# Nanobody variants against a DUF1902 domain-containing protein

The target is a DUF1902 domain-containing protein from Pseudomonadota.

Target sequence: MLRIFYMDDCEWWIGDATEAEMIAAFQDEYGEREGMEDEVYALSDDLLDSTPFYYDENDLSLTRTFREQLALEDHNDPTPRLFAGTEW

Starting nanobody, numbered sequentially along the chain: QVQLQESGGGLVQAGGSLRLSCAASGYIFSFSANGWYRQAPGKEREFVAAINIGGRTEYADSVKGRFTISRDNAKNTVYLQMNSLKPEDTAVYYCAARVIGPSRTEYWGQGTQVTVSS

In silico complex, binder last:
Amino acid sequence: MLRIFYMDDCEWWIGDATEAEMIAAFQDEYGEREGMEDEVYALSDDLLDSTPFYYDENDLSLTRTFREQLALEDHNDPTPRLFAGTEW
Amino acid sequence: QVQLQESGGGLVQAGGSLRLSCAASGYIFSFSANGWYRQAPGKEREFVAAINIGGRTEYADSVKGRFTISRDNAKNTVYLQMNSLKPEDTAVYYCAARVIGPSRTEYWGQGTQVTVSS
């Protein structure tokens, strides 16, 4: 089942994977980082329902919740991948 | 409509201080990351400071220890406290924002002039 994970620096990933697998994929992309086990977590129902996803970069009045956006993702693709971020 | 309006710029003597403000509207401010950039005449725009949604900060080496970025979610405002100002800090300072989404689009203010005299 696809889940949304907070990874690091306000970057969220999606995948049907364990926290360890999500961390491994993230580190393959960005390089190894210490202590990620203490920072990475799957989002709770409360956070899925309260976190806004800005799906139209040209109209920031348009949002979905993370839960609503999760429902639109490809649930046949389990691969850990970027979902959203504000990374600087 | 996304709006970022900088204020607080002006003329100050070397060694002095200024606090810049960036008032934000048109999106949910508490779910955004913010930054400051600057551009001196004839130079490329350069990064100054950033603050992420969780409050983690980052600074350019040239300003570390002298400048502090902060924000007040109740006022939808980002601040840049600039201490120990040098003539080299003279530039137009721009506020930038990023929101939670699949792209890395940055939203920009119009800038405020900071001039540091000897």
């Amino acid at each position: 089942m696809l889940r949304i994970f907070y990874m690091d620096d306000c970057e969220w990933w999606i995948g049907d994977a364990t926290e360890a697998e999500m961390i491994a994929a993230f580190q393959d992309e960005y390089g190894e980082r210490e202590g990620m086990e203490d920072e990475v977590y799957a989002l709770s129902d409360d956070l899925l329902d309260s976190t806004p996803f800005y799906y139209d970069e040209n109209d920031l009045s348009l949002t979905r919740t993370f839960r609503e956006q999760l429902a639109l993702e490809d649930h046949n693709d389990p691969t850990p991948r970027l979902f959203a971020g504000t990374e600087w | 409509q996304v709006q970022l309006q900088e204020s607080g710029g002006g003329l100050v003597q070397a060694g002095g201080s200024l606090r810049l403000s960036c008032a934000a509207s048109g999106y949910i401010f508490s779910f955004s990351a913010n930054g400051w950039y600057r551009q001196a005449p004839g130079k490329e725009r350069e990064f100054v400071a950033a603050i992420n949604i969780g409050g983690r900060t980052e600074y350019a080496d040239s300003v570390k220890g002298r400048f502090t970025i902060s924000r007040d979610n109740a006022k939808n405002t980002v601040y840049l406290q600039m201490n120990s100002l040098k003539p080299e800090d003279t530039a137009v300072y721009y506020c930038a924002a990023r929101v939670i989404g699949p792209s890395r689009t940055e939203y920009w203010g119009q800038g405020t002039q900071v001039t540091v005299s000897s």

Every structure and binding outcome here is a computed prediction, and nothing has been measured.

## 1. R104Y

The nanobody's R104, in CDR3, forms salt bridges with the target's E11 and E87. Swapping it for tyrosine is predicted to be helpful. Y104 hydrogen bonds to E11 and packs on the target's G85, T86 and E87, so a ring lying along this surface seems worth more than the charge pairing. This variant becomes the working design.

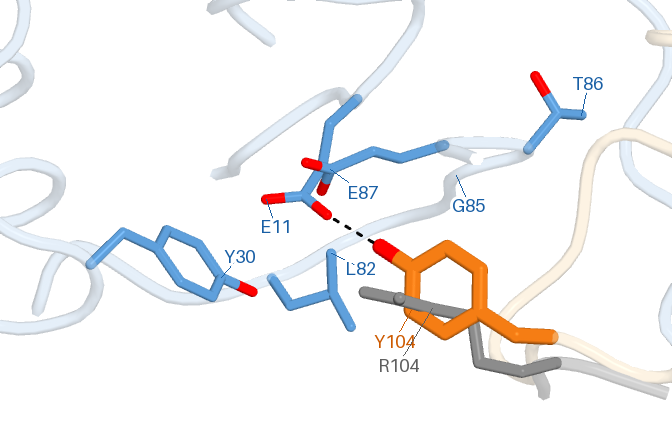
R104Y, with the old side chain in gray, the new one in orange, and target residues including E11 and G85 to E87 in blue. These views use one predicted model apiece and draw its polar contacts as dashes; some don't hold up in repeat predictions, and the text doesn't count them.

## 2. R56M and Y104H

In CDR2, R56 forms a salt bridge with the target's D9, while Y104 has the contacts just described. With both swapped, the modelled interaction gets weaker. M56 finds no steady partner, and H104 only grazes the target's E11, L82, G85 and E87. Either the lost charge or the smaller ring could be responsible.

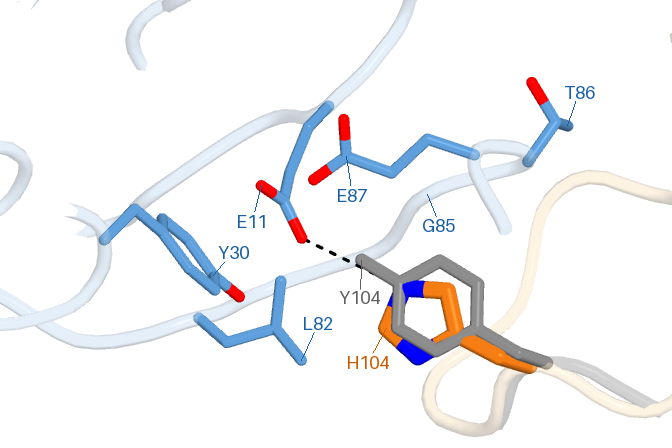
Y104H near the target's E11, L82, G85 and E87.

## 3. Y107N

Y107 of CDR3 hydrogen bonds to the backbone of the target's E57 and packs on its L60. Asparagine here is predicted to be very harmful, leaving no reliable binding pose. A short amide probably can neither cover the leucine nor reach that backbone.

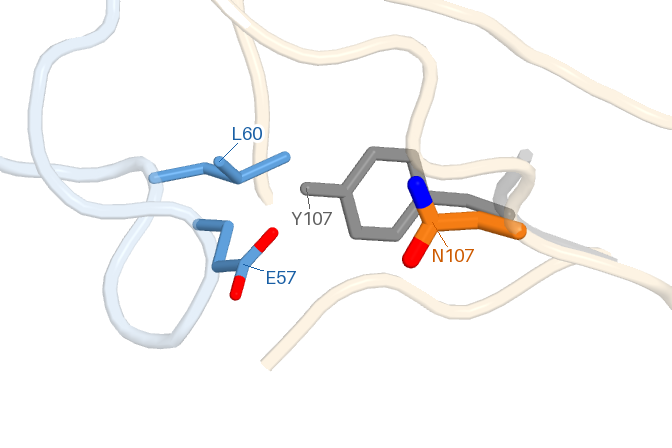
Y107N beside the target's E57 and L60.

## 4. R98T and P102R

Both swaps are in CDR3. R98 packs on the target's T86 and W88 and hydrogen bonds to the E87 backbone, while P102 rests on the target's F53. The modelled interaction gets stronger, and both swaps join the working design.

T98 keeps the backbone bond and packs on E87. R102 lies against the target's F53 and F83, hydrogen bonds to the F83 backbone and forms a salt bridge with E73. Elsewhere, the nanobody's R56 gains a bond to the W88 backbone, while A33, Y37 and F47 lose contacts with W88. Arginine's long stem and charged tip look well suited to an aromatic patch with an acid nearby, though this variant cannot divide the credit.

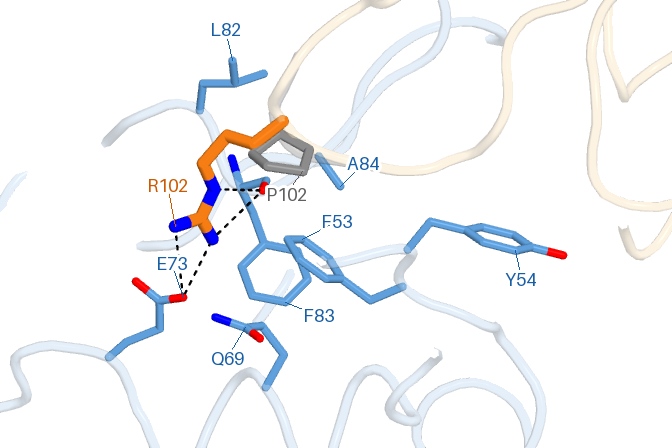
P102R among the target's F53, E73 and F83.

## 5. I100Y and Y104L

I100 of CDR3 packs on the target's W12 and F66 and pairs backbone to backbone with Y54. Y104 bonds to the target's E11 and covers L82 and G85 to E87. Together the swaps are predicted to be very harmful, and no dependable pose emerges. Tyrosine may overfill the space at 100, and leucine cannot hydrogen bond to E11, but the effects are not separable.

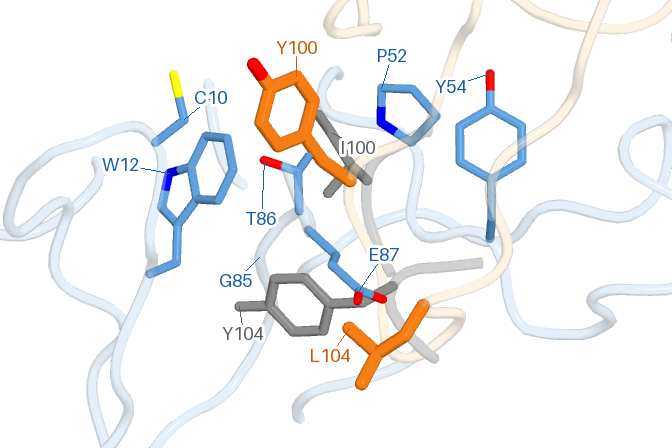
I100Y and Y104L, with target residues including W12, Y54 and G85 to E87.

## 6. E106Q

E106 of CDR3 sits close to a like charge, the target's E87. With glutamine, the modelled interaction gets weaker. Q106 merely brushes the target's W88. The nanobody's T98 trades its hold on E87 for packing on W88, and R56 loses its bond to the W88 backbone. These losses may outweigh any relief from repulsion, so E106 stays.

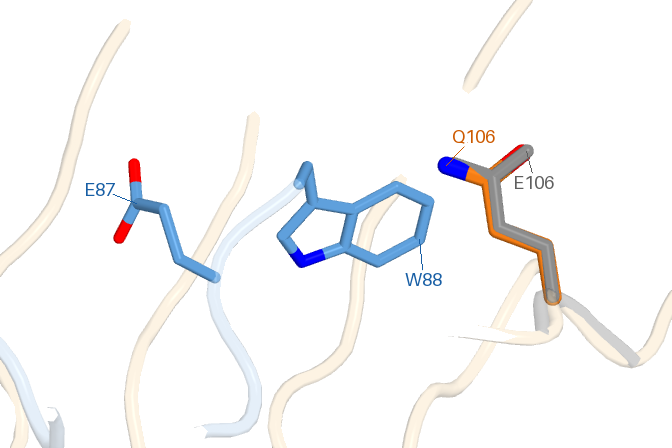
E106Q next to the target's E87 and W88.

## 7. G26D

G26, in CDR1, only skims the target's L60. Aspartate is predicted to be harmful. It makes no lasting contact, while the neighboring Y27 loses the target's Y54, and I28 loses both its packing on P52 and its backbone bond to Y54. The loop may need a backbone shape that glycine adopts easily.

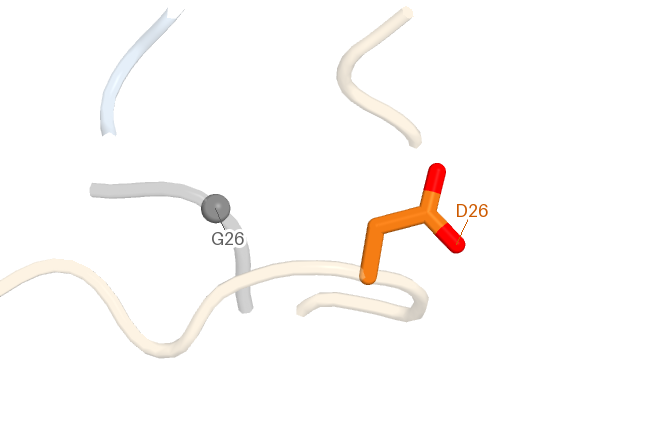
G26D, with the old binder laid onto the new pose and no target residue close enough to draw.

## 8. G26N and Y107L

Both old residues meet the target's L60, G26 faintly and Y107 by packing, and Y107 also bonds to the E57 backbone. The modelled interaction gets much weaker, with no trustworthy pose. Leucine is hydrophobic but lacks tyrosine's hydroxyl. Since each position has already suffered from a single swap, both could contribute.

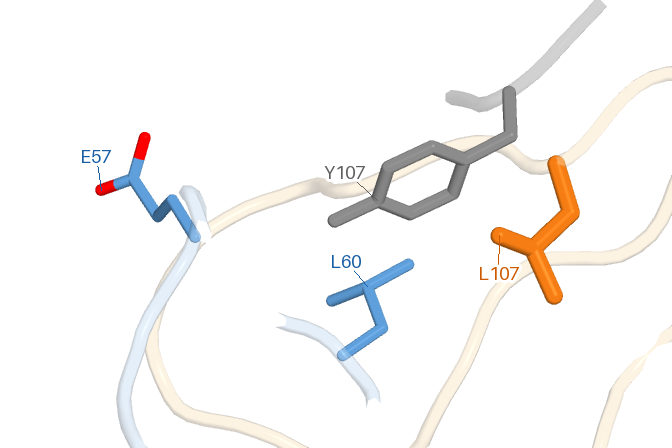
Y107L beside the target's E57 and L60.

## 9. I28L

I28 of CDR1 packs on the target's P52 and makes a backbone hydrogen bond to Y54. Leucine is predicted to be harmless, with no clear gain. It preserves both contacts, presumably because it is a hydrophobe of the same size and the bond uses the main chain. The working design keeps I28.

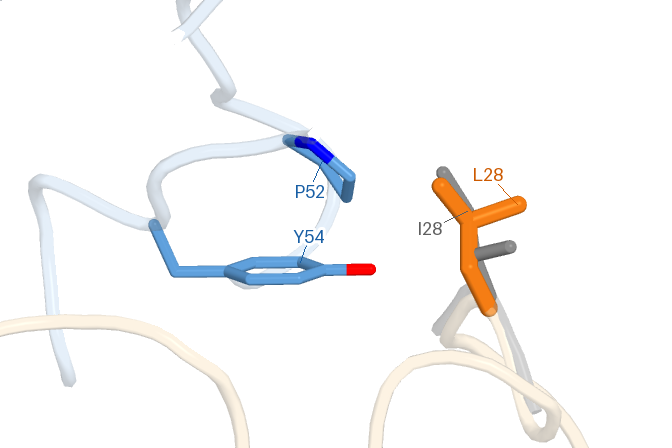
I28L against the target's P52 and Y54.

## 10. Y27R and N34L

In CDR1, Y27 packs on the target's Y54 and L60, and N34 hardly reaches its W88. This pair is predicted to be very harmful, and the nanobody has no convincing pose. Arginine may suit that hydrophobic patch poorly, or leucine may disturb the base of the loop.

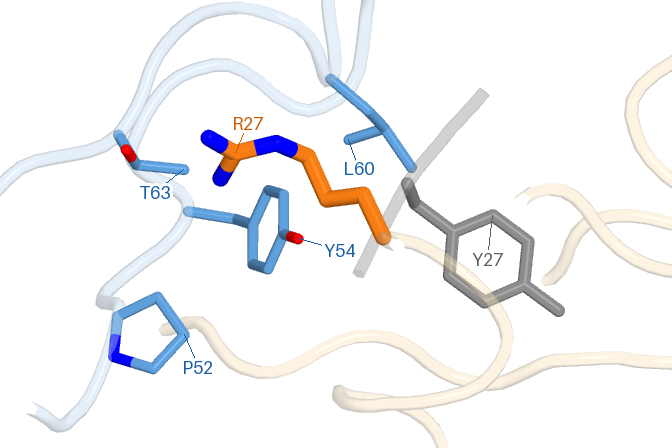
Y27R, with the variant laid onto the earlier design's pose, near the target's Y54 and L60.

## 11. A33V

A33 of CDR1 packs on the target's T86. With valine, the modelled interaction gets much weaker. V33 touches both T86 and W88, but the nanobody's I53 loses T86, R56 loses its bond to the W88 backbone, and T98 stops packing on E87. The extra bulk probably wedges the surfaces apart, so an added contact can come at its neighbors' expense.

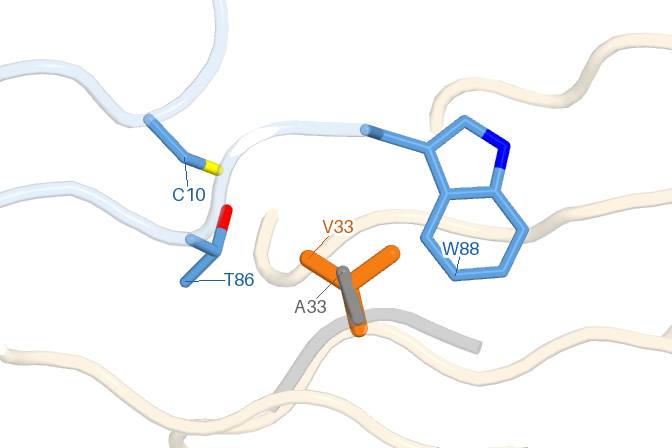
A33V near the target's C10, T86 and W88.

## 12. R102E

R102 packs on the target's F53 and F83, bonds to the F83 backbone and pairs with E73. Reversing its charge is predicted to be harmful. E102 retains only the F53 contact, as expected for a shorter side chain that cannot donate the hydrogen bond or pair with an acid. This supports a real role for arginine in the working design.

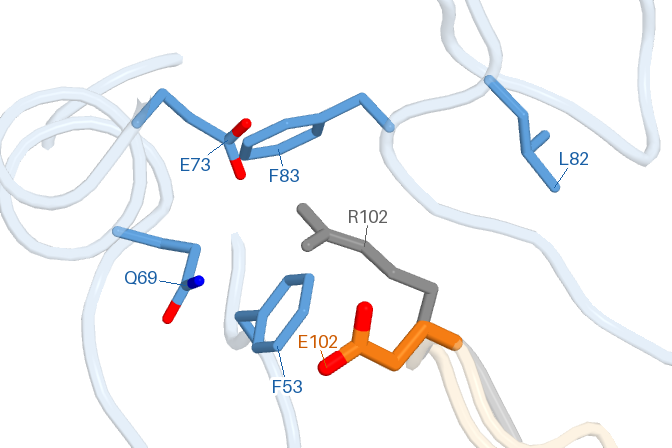
R102E with the target's F53, E73 and F83.

## 13. I100V

I100 sits against the target's W12 and F66, with its backbone bonded to Y54. Valine leaves the modelled interaction essentially unchanged. All these contacts survive, so a slightly smaller branched hydrophobe appears sufficient. With nothing clearly gained, I100 stays.

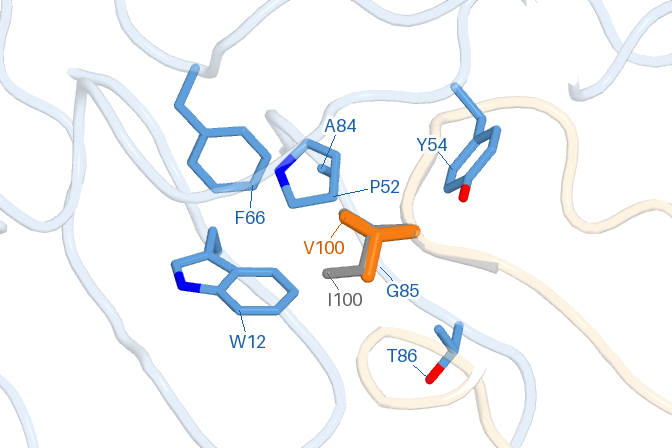
I100V among the target's W12, Y54 and F66.

## 14. E106L

E106 still lies near the target's negatively charged E87. Leucine is predicted to be helpful. L106 packs on E87 and W88, and the nanobody's T98 and I28 gain packing on W88 and Y54 respectively, although I53 loses T86. Glutamine also removed the charge without helping, so the benefit likely comes from nonpolar packing. L106 enters the working design.

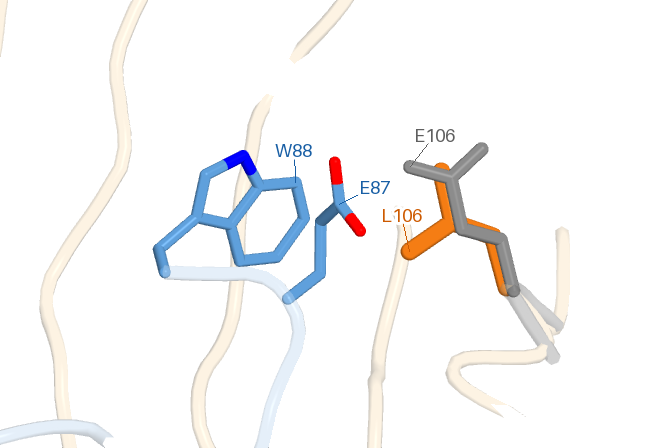
E106L next to the target's E87 and W88.

## 15. G26M

G26 has just its faint contact with the target's L60. Methionine makes the modelled interaction much weaker. M26 does pack on the target's L60 and S61, but Y27 loses Y54 and L60, and I28 loses P52. As with aspartate, a side chain here seems to dislodge the next residues of CDR1.

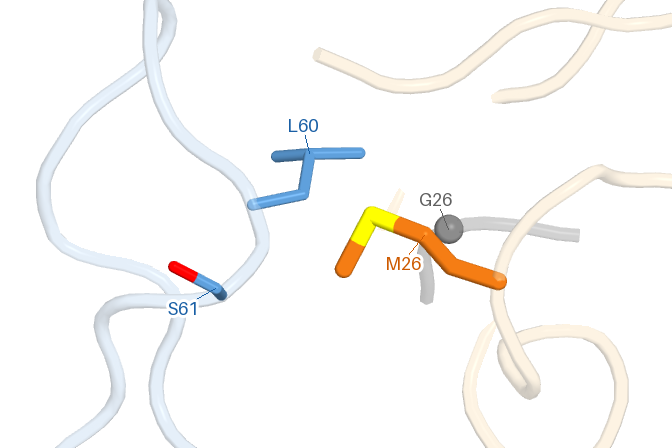
M26 of the G26M variant beside the target's L60 and S61.

## 16. Y27F

Y27 rests on the target's Y54 and L60. Removing its hydroxyl is predicted to be harmless but no improvement. F27 keeps both contacts, suggesting that the ring does the work. The nanobody's T98 loses its bond to the E87 backbone without evident cost. Y27 is retained.

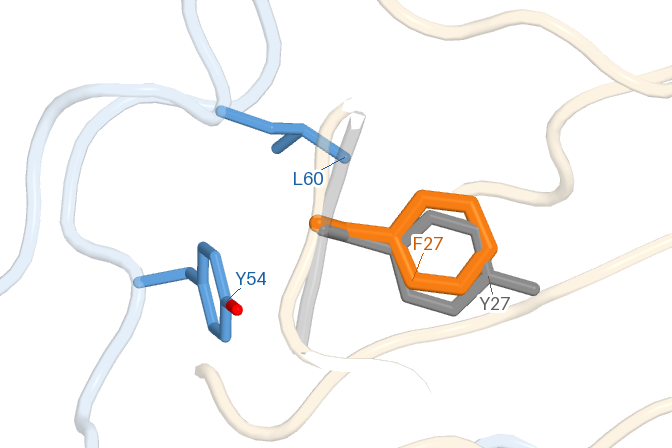
Y27F against the target's Y54 and L60.

## 17. A33G

In the current working design, A33 lightly touches the target's T86 and W88. With glycine, the modelled interaction stays about the same. G33 only brushes W88. Taken with the valine result, this suggests that smallness matters more here than contact. Alanine remains.

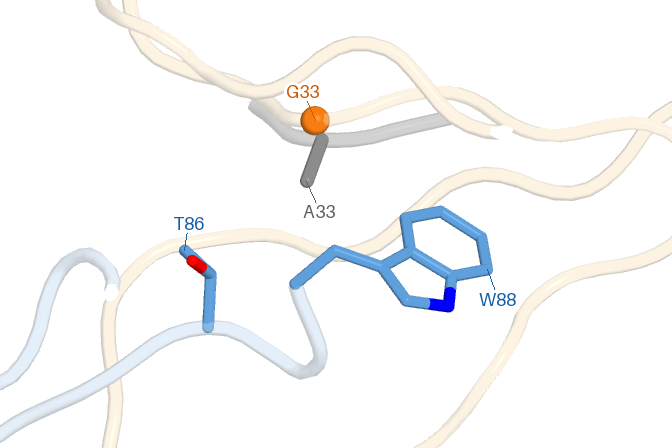
A33G near the target's T86 and W88.

## 18. N52G

N52 of CDR2 packs on the target's D9 and hydrogen bonds to its side chain and to the backbones of D9 and W88. The swap is predicted to be harmful. G52 scarcely reaches D9. The nanobody's R56 also loses its D9 salt bridge and W88 backbone bond, ending up near the target's like-charged R33. The asparagine probably organizes this whole polar cluster.

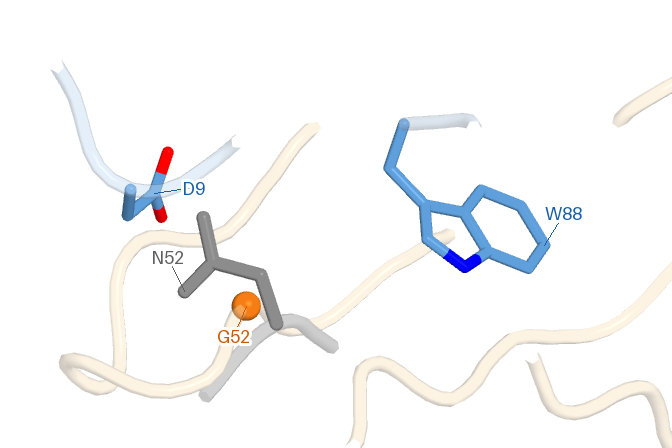
N52G with the target's D9 and W88.

## 19. G26R

G26 again starts with only a glancing contact to the target's L60. The modelled interaction gets much weaker with arginine. R26 adds no packing, I28 loses the target's Y54, and N52 loses contacts with D9 while shifting toward C10. Acidic, hydrophobic and basic replacements have all done worse, which points to loop geometry over any particular chemistry.

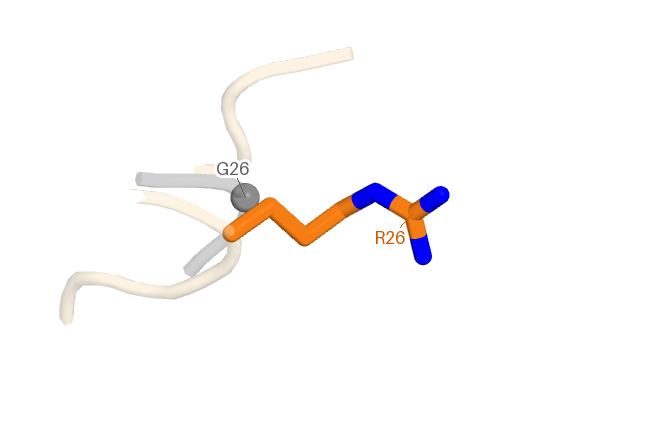
G26R, with no target residue close enough to draw.

## The resulting design

The best design overall is variant 14, carrying R98T, P102R, R104Y and E106L, all in CDR3. Its modelled interaction is much stronger than the starting nanobody's, and its interface is predicted with confidence.

Final sequence: QVQLQESGGGLVQAGGSLRLSCAASGYIFSFSANGWYRQAPGKEREFVAAINIGGRTEYADSVKGRFTISRDNAKNTVYLQMNSLKPEDTAVYYCAATVIGRSYTLYWGQGTQVTVSS

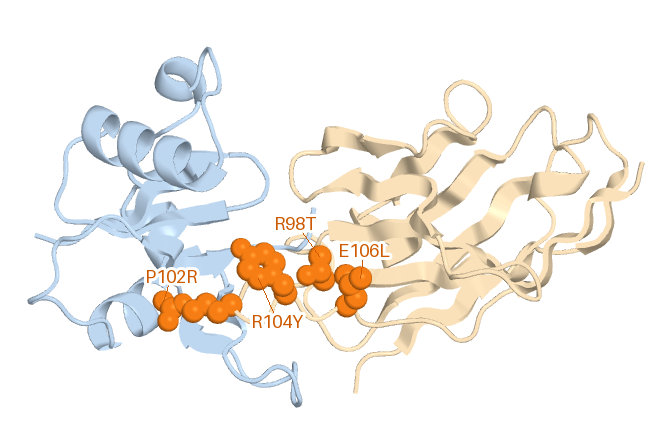
The final complex, with the target in pale blue, the binder in pale orange and the changed side chains as orange spheres.

## What the predictions favor for this target

CDR3 carries much of the interface, with the backbones of nanobody residues 100 and 101 bonded to the target's Y54 and G85. The predictions favor isoleucine or valine at 100 against W12 and F66, and arginine at 102 to span F53, F83 and E73. Along the target's G85 to W88, they favor tyrosine at 104, which also reaches E11, and leucine at 106. Threonine fits at 98, although it was never tested alone.

Around the target's P52, Y54, E57 and L60, the preferred nanobody residues are an aromatic at 27, isoleucine or leucine at 28, and tyrosine at 107. The target's D9 is best served by keeping N52, with R56 beside it.

The main things to avoid are a side chain at nanobody position 26, more bulk than alanine at 33, an acid at 102, glutamate or glutamine at 106, and loss of the tyrosine at 107. Even a swap that adds a contact can weaken predicted binding if it displaces its neighbors.